A tryptophan sits in a loop of the *Vibrio* damage-inducible protein DinB, just past a run of acidic residues. This protein is our target, and the binder is a 79-residue minibinder. Every structure and effect here comes from comparing computed models, with nothing measured.

Target sequence: MDVASNFKIIARYNQRMNLQLLSTCRSLSPAQLNRDTRSYFSSIFDMWNHMIVADRLMLQRLADNHIIITEKSLQSLELDEVNWPETDLDNLVGIRESIDHLIVDFSHCLTPEDCQKSLTYVTENAVTVTFTVNEFLLHWGNHQTHHRGQLTCVLSQFGLDYGVTDLPLIVPEAQG

Starting binder: MRRQRPYTEAEADALFRRLMREAERQGFDIDNERLVRYLRVLHRYYVSLEGATPEEVIRRALNFQRFLAYLMGFGFRER

Predicted complex (target, then binder):
Amino acid sequence: MDVASNFKIIARYNQRMNLQLLSTCRSLSPAQLNRDTRSYFSSIFDMWNHMIVADRLMLQRLADNHIIITEKSLQSLELDEVNWPETDLDNLVGIRESIDHLIVDFSHCLTPEDCQKSLTYVTENAVTVTFTVNEFLLHWGNHQTHHRGQLTCVLSQFGLDYGVTDLPLIVPEAQG
Amino acid sequence: MRRQRPYTEAEADALFRRLMREAERQGFDIDNERLVRYLRVLHRYYVSLEGATPEEVIRRALNFQRFLAYLMGFGFRER
Repeated sequence: MDVASNFKIIARYNQRMNLQLLSTCRSLSPAQLNRDTRSYFSSIFDMWNHMIVADRLMLQRLADNHIIITEKSLQSLELDEVNWPETDLDNLVGIRESIDHLIVDFSHCLTPEDCQKSLTYVTENAVTVTFTVNEFLLHWGNHQTHHRGQLTCVLSQFGLDYGVTDLPLIVPEAQG
Repeated sequence: MRRQRPYTEAEADALFRRLMREAERQGFDIDNERLVRYLRVLHRYYVSLEGATPEEVIRRALNFQRFLAYLMGFGFRER
């Protein structure tokens, strides 16, 4: 019923899962983290860098549409050619933590009224699309989970135990 | 098959020219200075990876470049 409350849960799930999966990645060598796994984004590092870029883009779309996020709040998360792609796991963890903190903060400021607003942006194919914030947040949470699923498949193939992924176990406060 | 030796500078330069031709073929705006800068960064990174084949370097660089171009609002030729 309350989309704003649901996204608070999704934001916390995203934060906790990212921390858990990055912790799992610490047992891999740089060579393993960069190995071409023949998935769409190839390596574990490529997958993490893609998820970071995607989340940064989603935050930019919110800022462009004046939905809580400001350009000022994004200044510390600028992705430029000097700092991209990130190839050091500790640096990547720091970036991921900063983005996830901002997403959680955003979720705490989000109101049901915000979720009914319109959000417009240009896609990678130069097509202008308009969503409600409600629809945008659903797409965003789905995108996060989709790519983490690809990552867990690869971690499994390395023989790693990445732990539980069930939402009620990761965000037990969401049980109703 | 994995590549057995690091790229020499000459090999990396030749591969970058191949990468640029493929970028153009895929519709990237290779006259855009920001696109070329990012593509050079991605190329340098992927050629440095142990065992990366030329085909792998090109595929990975262009896949990533597509998202960078979208995020920055540049990099594709119009129409």

Each variant is compared with the reference, the best design so far. Initially that is the starting binder, which cannot be placed reliably on DinB.

## Two aromatics in helix 3

In what direction, if any, would F64N and Y70S move binding? Predicted binding stays about level. Both replace rings with small polar groups, but neither design has a dependable pose to interpret.

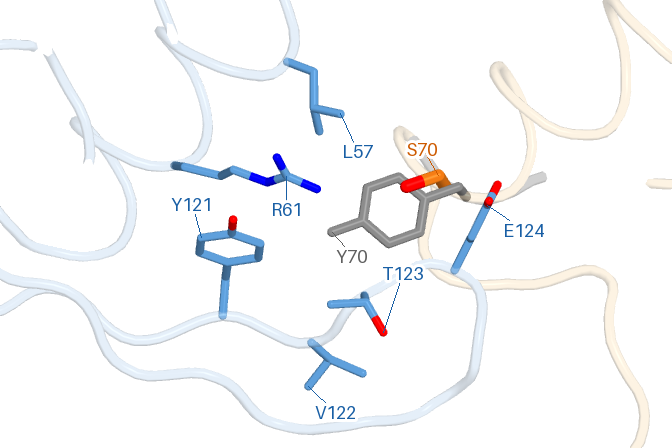
Y70S near DinB's Leu57, Arg61 and Val122, with the old side chain gray, the new one orange and target residues blue. Dashes in these pictures mark polar contacts in a single prediction; the text follows the consensus of the predictions, so the two can differ.

## The end of helix 2

Are Y46F and L49I harmful or helpful to the complex? Harmful, by prediction. One removes a hydroxyl from helix 2, and the other moves a side-chain branch in the following loop. With placement still uncertain, contacts offer no explanation.

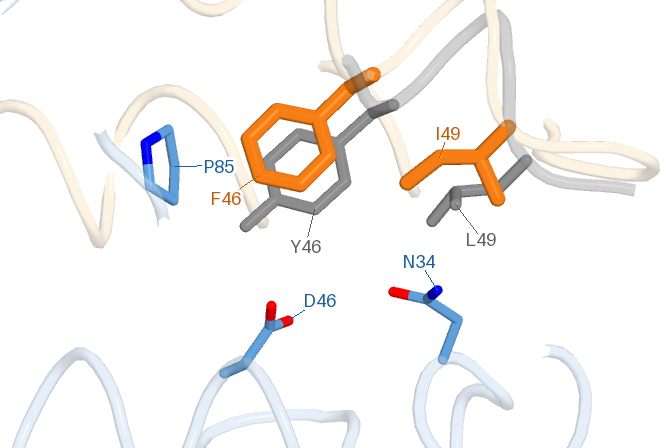
Y46F and L49I beside DinB's Asn34, Asp46 and Pro85.

## A lysine and a tyrosine

Do Y46K and F64Y strengthen binding? No, modelled binding gets weaker. Helix 2 gains a positive charge and helix 3 a hydroxyl, and the binder still finds no convincing position.

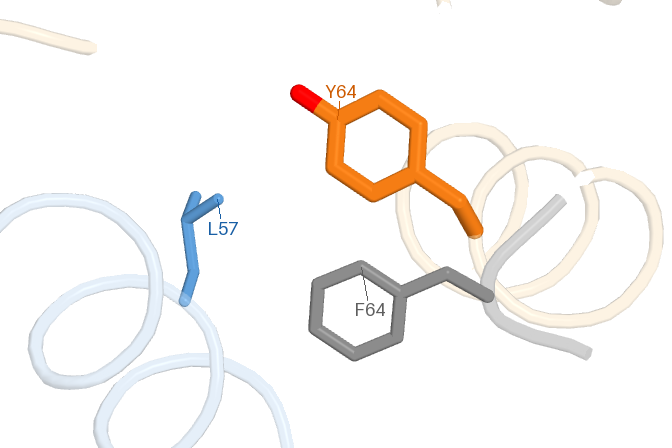
F64Y near DinB's Leu57, with the old binder laid onto the new pose.

## Positions 60 and 63

What's the likely effect of R60Q and N63Y? Likely no real change. Helix 3 loses a charge and gains a ring without settling on the target, so the starting binder remains the reference.

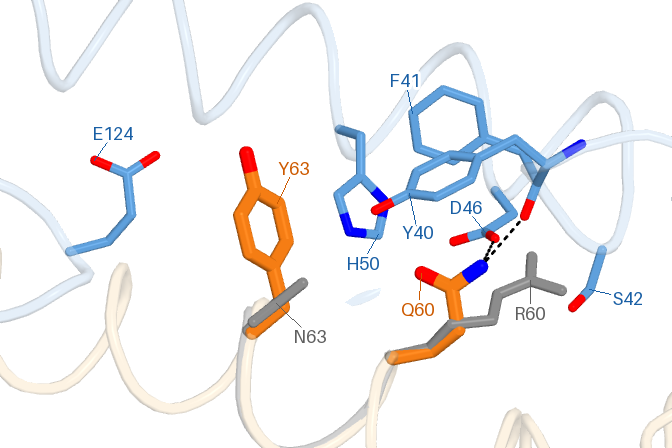
R60Q and N63Y near DinB's Tyr40, Ser42 and Asp46, with the old binder laid onto the new pose.

## Histidine at 38

Does Y38H improve binding? Yes, in the prediction, and it becomes the reference. The binder now has a credible pose, with His38 in helix 2 resting against DinB's Glu81 and hydrogen bonding to the backbone of its Trp84. The shorter polar ring may fit this loop where tyrosine reaches too far.

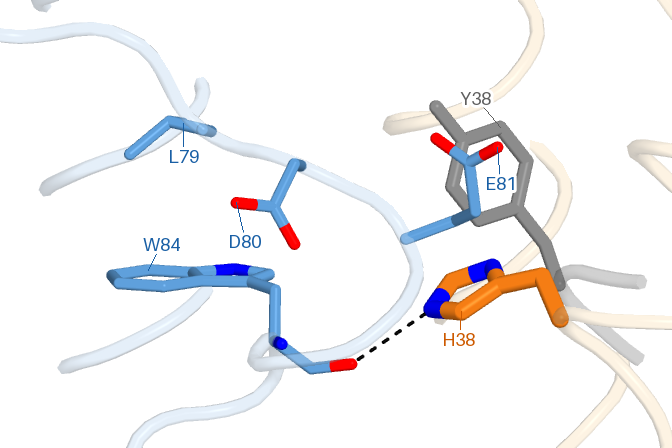
Y38H beside DinB's Glu81 and Trp84.

## Two phenylalanines

The F64M and F67L variant binds about as well as the reference: true or false? False; it is predicted to bind better, and both changes carry forward.

In helix 3, the binder's Met64 keeps phenylalanine's contacts with DinB's Asn49, Trp84 and Pro85, exchanging Val53 for Asp46. Where the binder's Phe67 meets only DinB's His50, leucine also reaches Val53 and Ala54. Aliphatic chains may follow this helical surface better than flat rings, though neither change is tested alone.

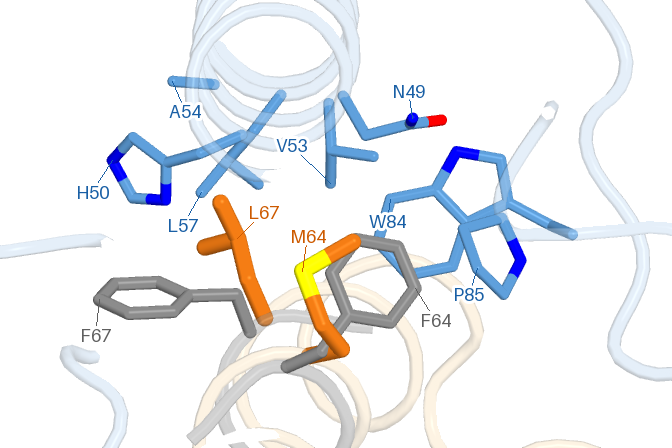
F64M and F67L among DinB's Asn49, His50, Val53 and Trp84.

## Positions 34 and 67

Which way, if any, would R34L and L67T move binding? Downward, as modelled. Replacing Arg34 in binder helix 2 removes a salt bridge to DinB's Glu81, and leucine finds no lasting partner. The binder's Thr67 keeps DinB's His50 and Val53 but loses Ala54. Either the missing charge pair or the thinner hydrophobic packing could be responsible.

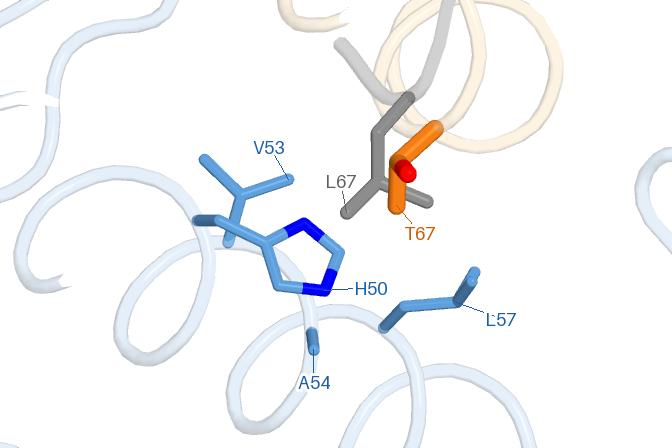
L67T facing DinB's His50, Val53 and Ala54.

## A histidine and a leucine

Do Y45H and M72L harm or help the complex? They are predicted to help, and both join the reference.

The binder's Met72 only grazes DinB's Leu79, whereas leucine sits against its Asp80, and the binder's Phe74 now meets the target's Glu81. At binder position 45, histidine keeps DinB's Thr87 but gives up tyrosine's contact with Pro85 and hydrogen bond to Asn34. Closer packing on the acidic loop may outweigh those losses, but the credit cannot be divided.

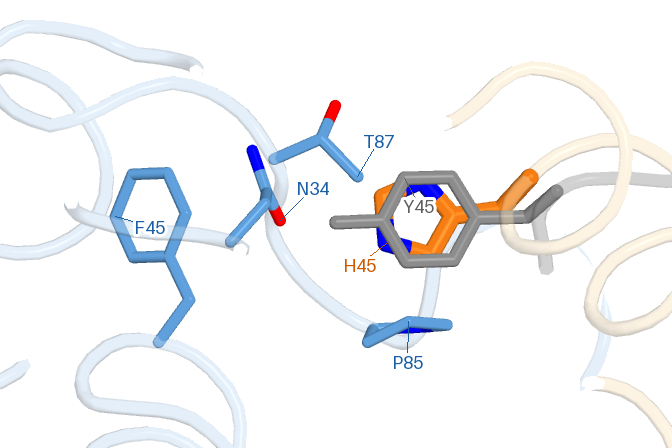
Y45H near DinB's Asn34, Pro85 and Thr87.

## Arginines 37 and 60

Do R37Y and R60L strengthen binding? No, predicted binding gets far weaker, and the pose becomes unreliable.

In the reference, the binder's Arg37 forms a salt bridge with DinB's Glu81. The binder's Arg60 forms another with DinB's Asp46 and hydrogen bonds to its Ser43 and Asn34 backbone. Neither replacement is charged, so helices 2 and 3 probably each lose an anchor.

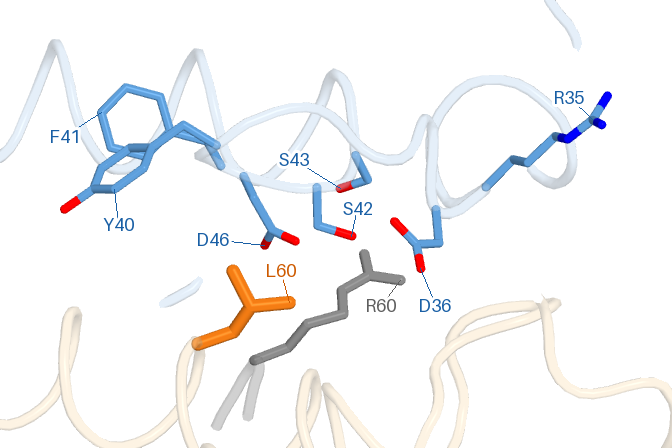
R60L near DinB's Ser42, Ser43 and Asp46.

## The end of helix 3

What's the likely effect of Y70F and L72G? Likely a large loss in binding.

The binder's Tyr70 lies against DinB's Leu57, Val122, Thr123 and Glu124, hydrogen bonding to Arg61 and the Val122 backbone. Phenylalanine lacks the hydroxyl and retains only Glu124. The binder's Gly72 loses leucine's contact with DinB's Asp80 and may loosen the helix. The whole pose shifts, and either change could contribute.

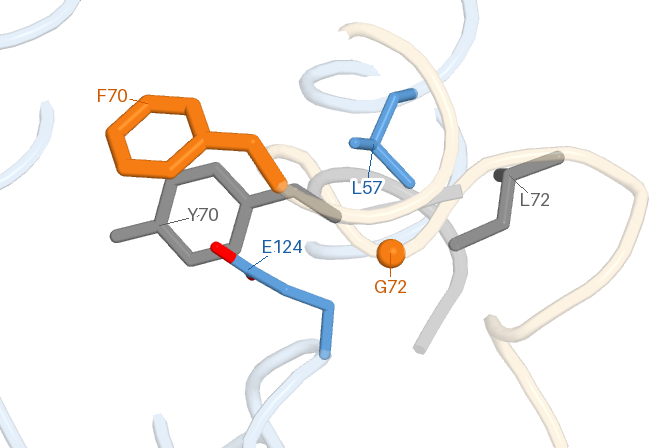
Y70F and L72G with DinB's Leu57 and Glu124, the old binder laid onto the new pose.

## Arginine at 70

Does Y70R improve binding? No, it makes computed binding worse. Arginine touches DinB's Glu124 and hydrogen bonds to its backbone, but loses tyrosine's other partners. This lone change suggests that a neutral ring with a hydroxyl better suits a spot bordered by the target's hydrophobic Leu57 and positive Arg61.

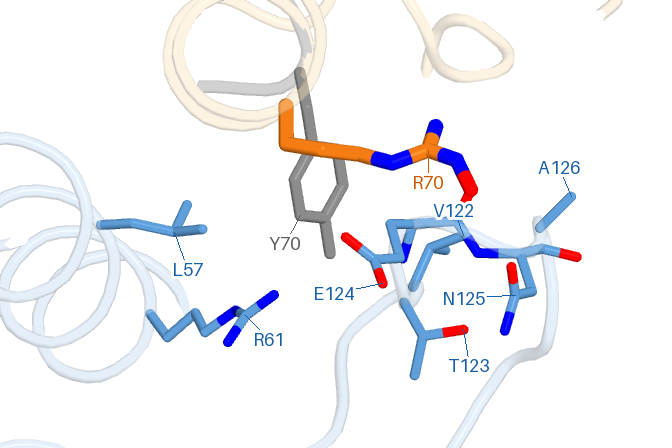
Y70R among DinB's Leu57, Arg61 and Glu124.

## Two leucines

The L49P and L71E variant and the reference bind about equally: true or false? False; the variant is predicted to bind far worse, with no trustworthy pose.

In the reference, the binder's loop residue Leu49 touches DinB's Asn34, while Leu71 in helix 3 nestles against DinB's Arg56, Leu57 and Gln60. Proline could distort the loop, and burying glutamate could be costly even near an arginine.

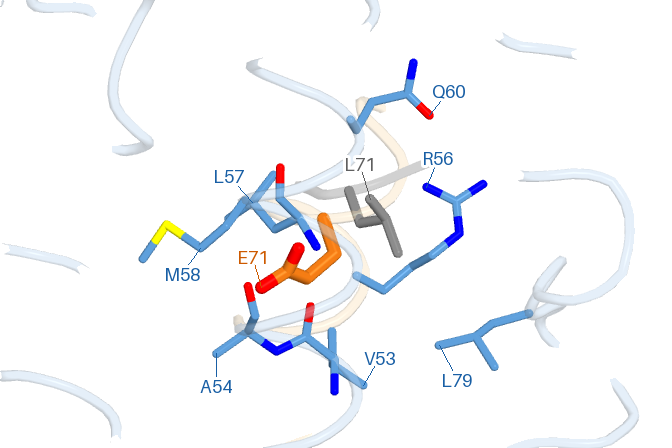
L71E near DinB's Arg56, Leu57 and Gln60, with the variant laid onto the earlier pose.

## Arginines 59 and 66

In what direction, if any, would R59L and R66K move binding? Sharply downward, by prediction. In helix 3, the binder's Arg59 makes a salt bridge to DinB's Asp36 and a hydrogen bond to its Ser42, and leucine makes neither. Binder position 66 only brushes the target's Glu124 with either side chain, so R59L is the likelier cause.

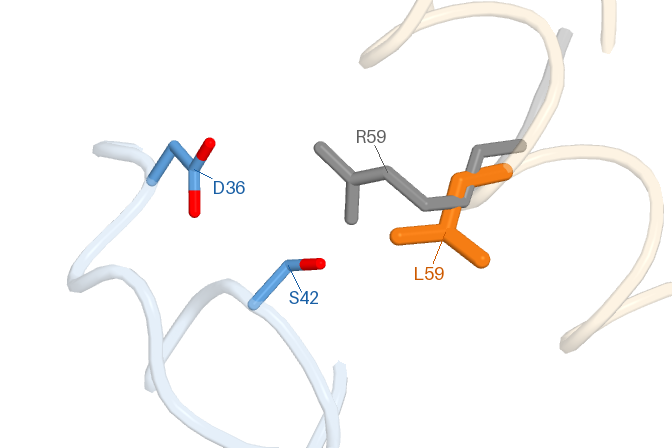
R59L beside DinB's Asp36 and Ser42.

## Near the N terminus

Is R2A harmful or helpful to the complex? Neither; it is modelled as roughly neutral and is not kept. Alanine removes a positive charge near DinB's Arg35 and makes no stable contact itself. Repulsion at this presumably mobile end of the binder may cost little.

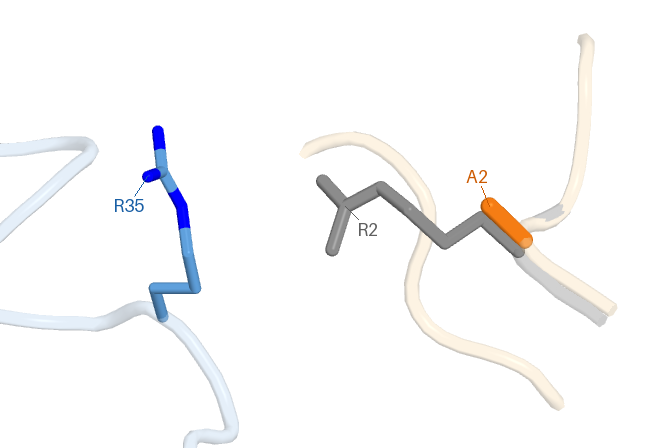
R2A near DinB's Arg35.

## Phenylalanine at 56

Does E56F strengthen binding? No, expected binding gets far weaker.

Glu56, in binder helix 3, touches DinB's Asp36 despite their like charges. Phenylalanine instead leans on the target's Ser42. Meanwhile the binder's Arg59 loses its bonds to both residues, and its Arg60 loses the hydrogen bond to DinB's Asn34 backbone. The ring may crowd these arginines, or glutamate may help hold them in place.

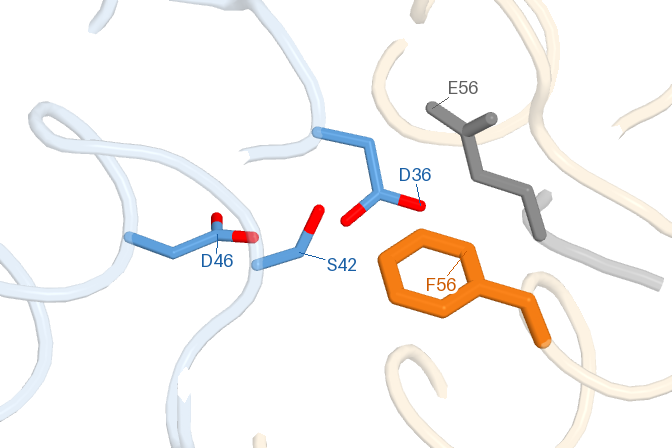
E56F near DinB's Asp36, Ser42 and Asp46.

## Positions 45 and 59

What's the likely effect of H45L and R59H? Likely a large loss in binding, with no dependable pose remaining. In the reference, the binder's His45 touches DinB's Thr87, and its Arg59 bonds to DinB's Asp36 and Ser42. Histidine, shorter and mostly neutral, is probably a poor substitute for that arginine, though H45L may also contribute.

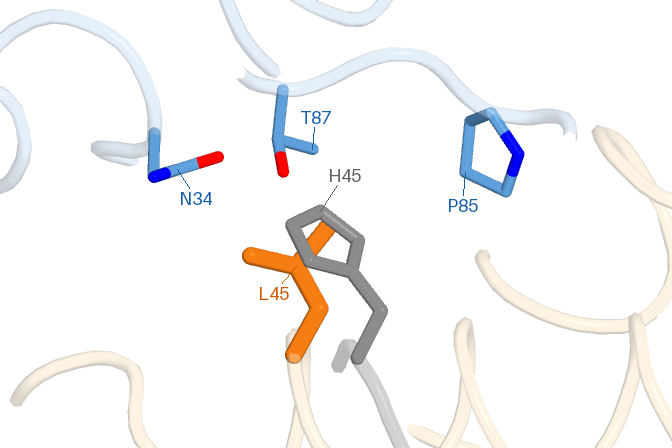
H45L near DinB's Asn34, Pro85 and Thr87.

## Positions 65 and 76

Do Q65F and F76K improve binding? Yes, as modelled, and this variant becomes the reference.

Neither binder position, 65 in helix 3 or 76 in the tail, steadily touches DinB before or after, so direct contacts do not explain the gain. Elsewhere, the binder's His38 moves its hydrogen bond from the backbone of DinB's Trp84 to that of Glu81. The binder's Leu67 trades DinB's His50 for Leu57, and the binder's Leu68 picks up DinB's Val53, suggesting a subtle resettling.

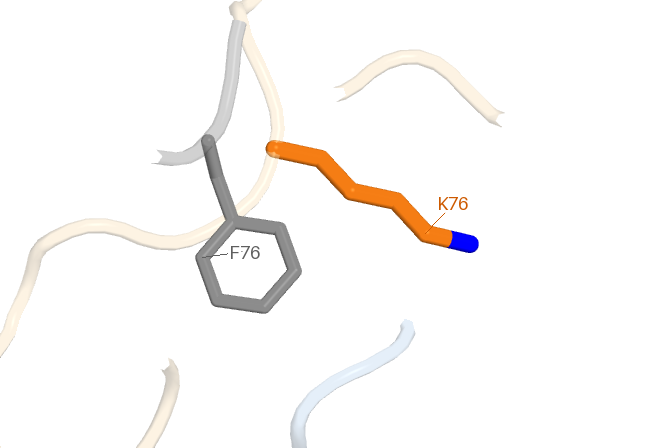
F76K, with no target residue close enough to draw.

## Positions 41 and 70

The V41A and Y70R variant binds about as well as the reference: true or false? False; predicted binding is far worse.

Shortening Val41 in binder helix 2 removes its contact with DinB's Val82. The binder's Arg34 and Arg37 lose their salt bridges to the target's Glu81, although the former finds Asp80. The binder's Arg70 lacks tyrosine's hydrogen bonds and puts positive charge near DinB's Arg61. Y70R alone is unfavorable in an earlier reference, and V41A may add to the damage.

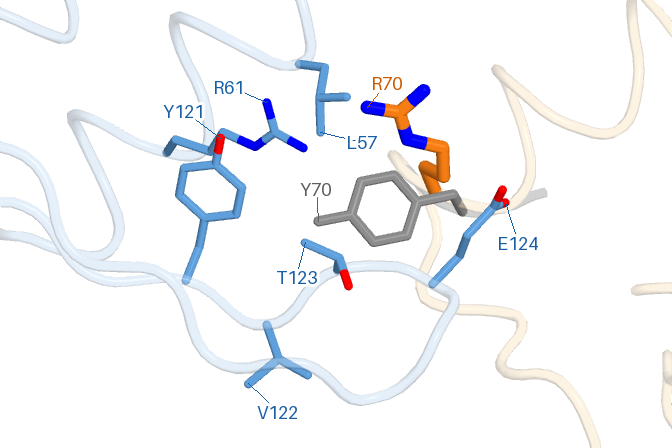
Y70R among DinB's Leu57, Arg61, Val122 and Glu124.

## What DinB wants from a binder

The best design carries Y38H, Y45H, F64M, Q65F, F67L, M72L and F76K. Its interface is confidently modelled, and it is predicted to bind far better than the start.

Final binder: MRRQRPYTEAEADALFRRLMREAERQGFDIDNERLVRHLRVLHRHYVSLEGATPEEVIRRALNMFRLLAYLLGFGKRER

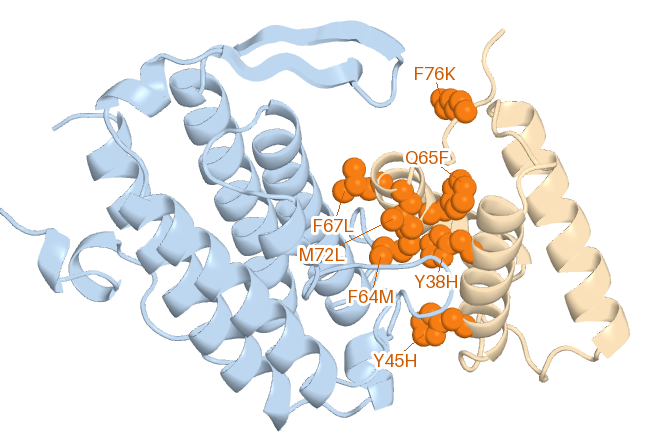
The final complex, with DinB pale blue, the binder pale orange and side chains that differ from the start as orange spheres.

The predictions favor arginines facing DinB's acidic residues: binder positions 34 and 37 for its Glu81, 59 for Asp36, and 60 for Asp46. Along the target's tryptophan loop, they favor a compact polar histidine at binder position 38, supported by valine at 41, histidine at 45 and leucine at 72.

Against DinB's helical surface, they favor aliphatic side chains, with the binder's Met64, Leu67, Leu68 and Leu71 supplying the packing. Binder position 70 fares best with tyrosine, which both packs and hydrogen bonds. Many of these preferences rest on paired changes, while those at 38, 56 and 70 have been isolated.

The predictions argue against stripping the interface arginines, putting polar groups in place of the packed leucines, or placing positive charge beside DinB's Arg61. They also favor keeping the binder's Glu56 over a bulky ring, so check what an awkward-looking charge might be supporting before replacing it.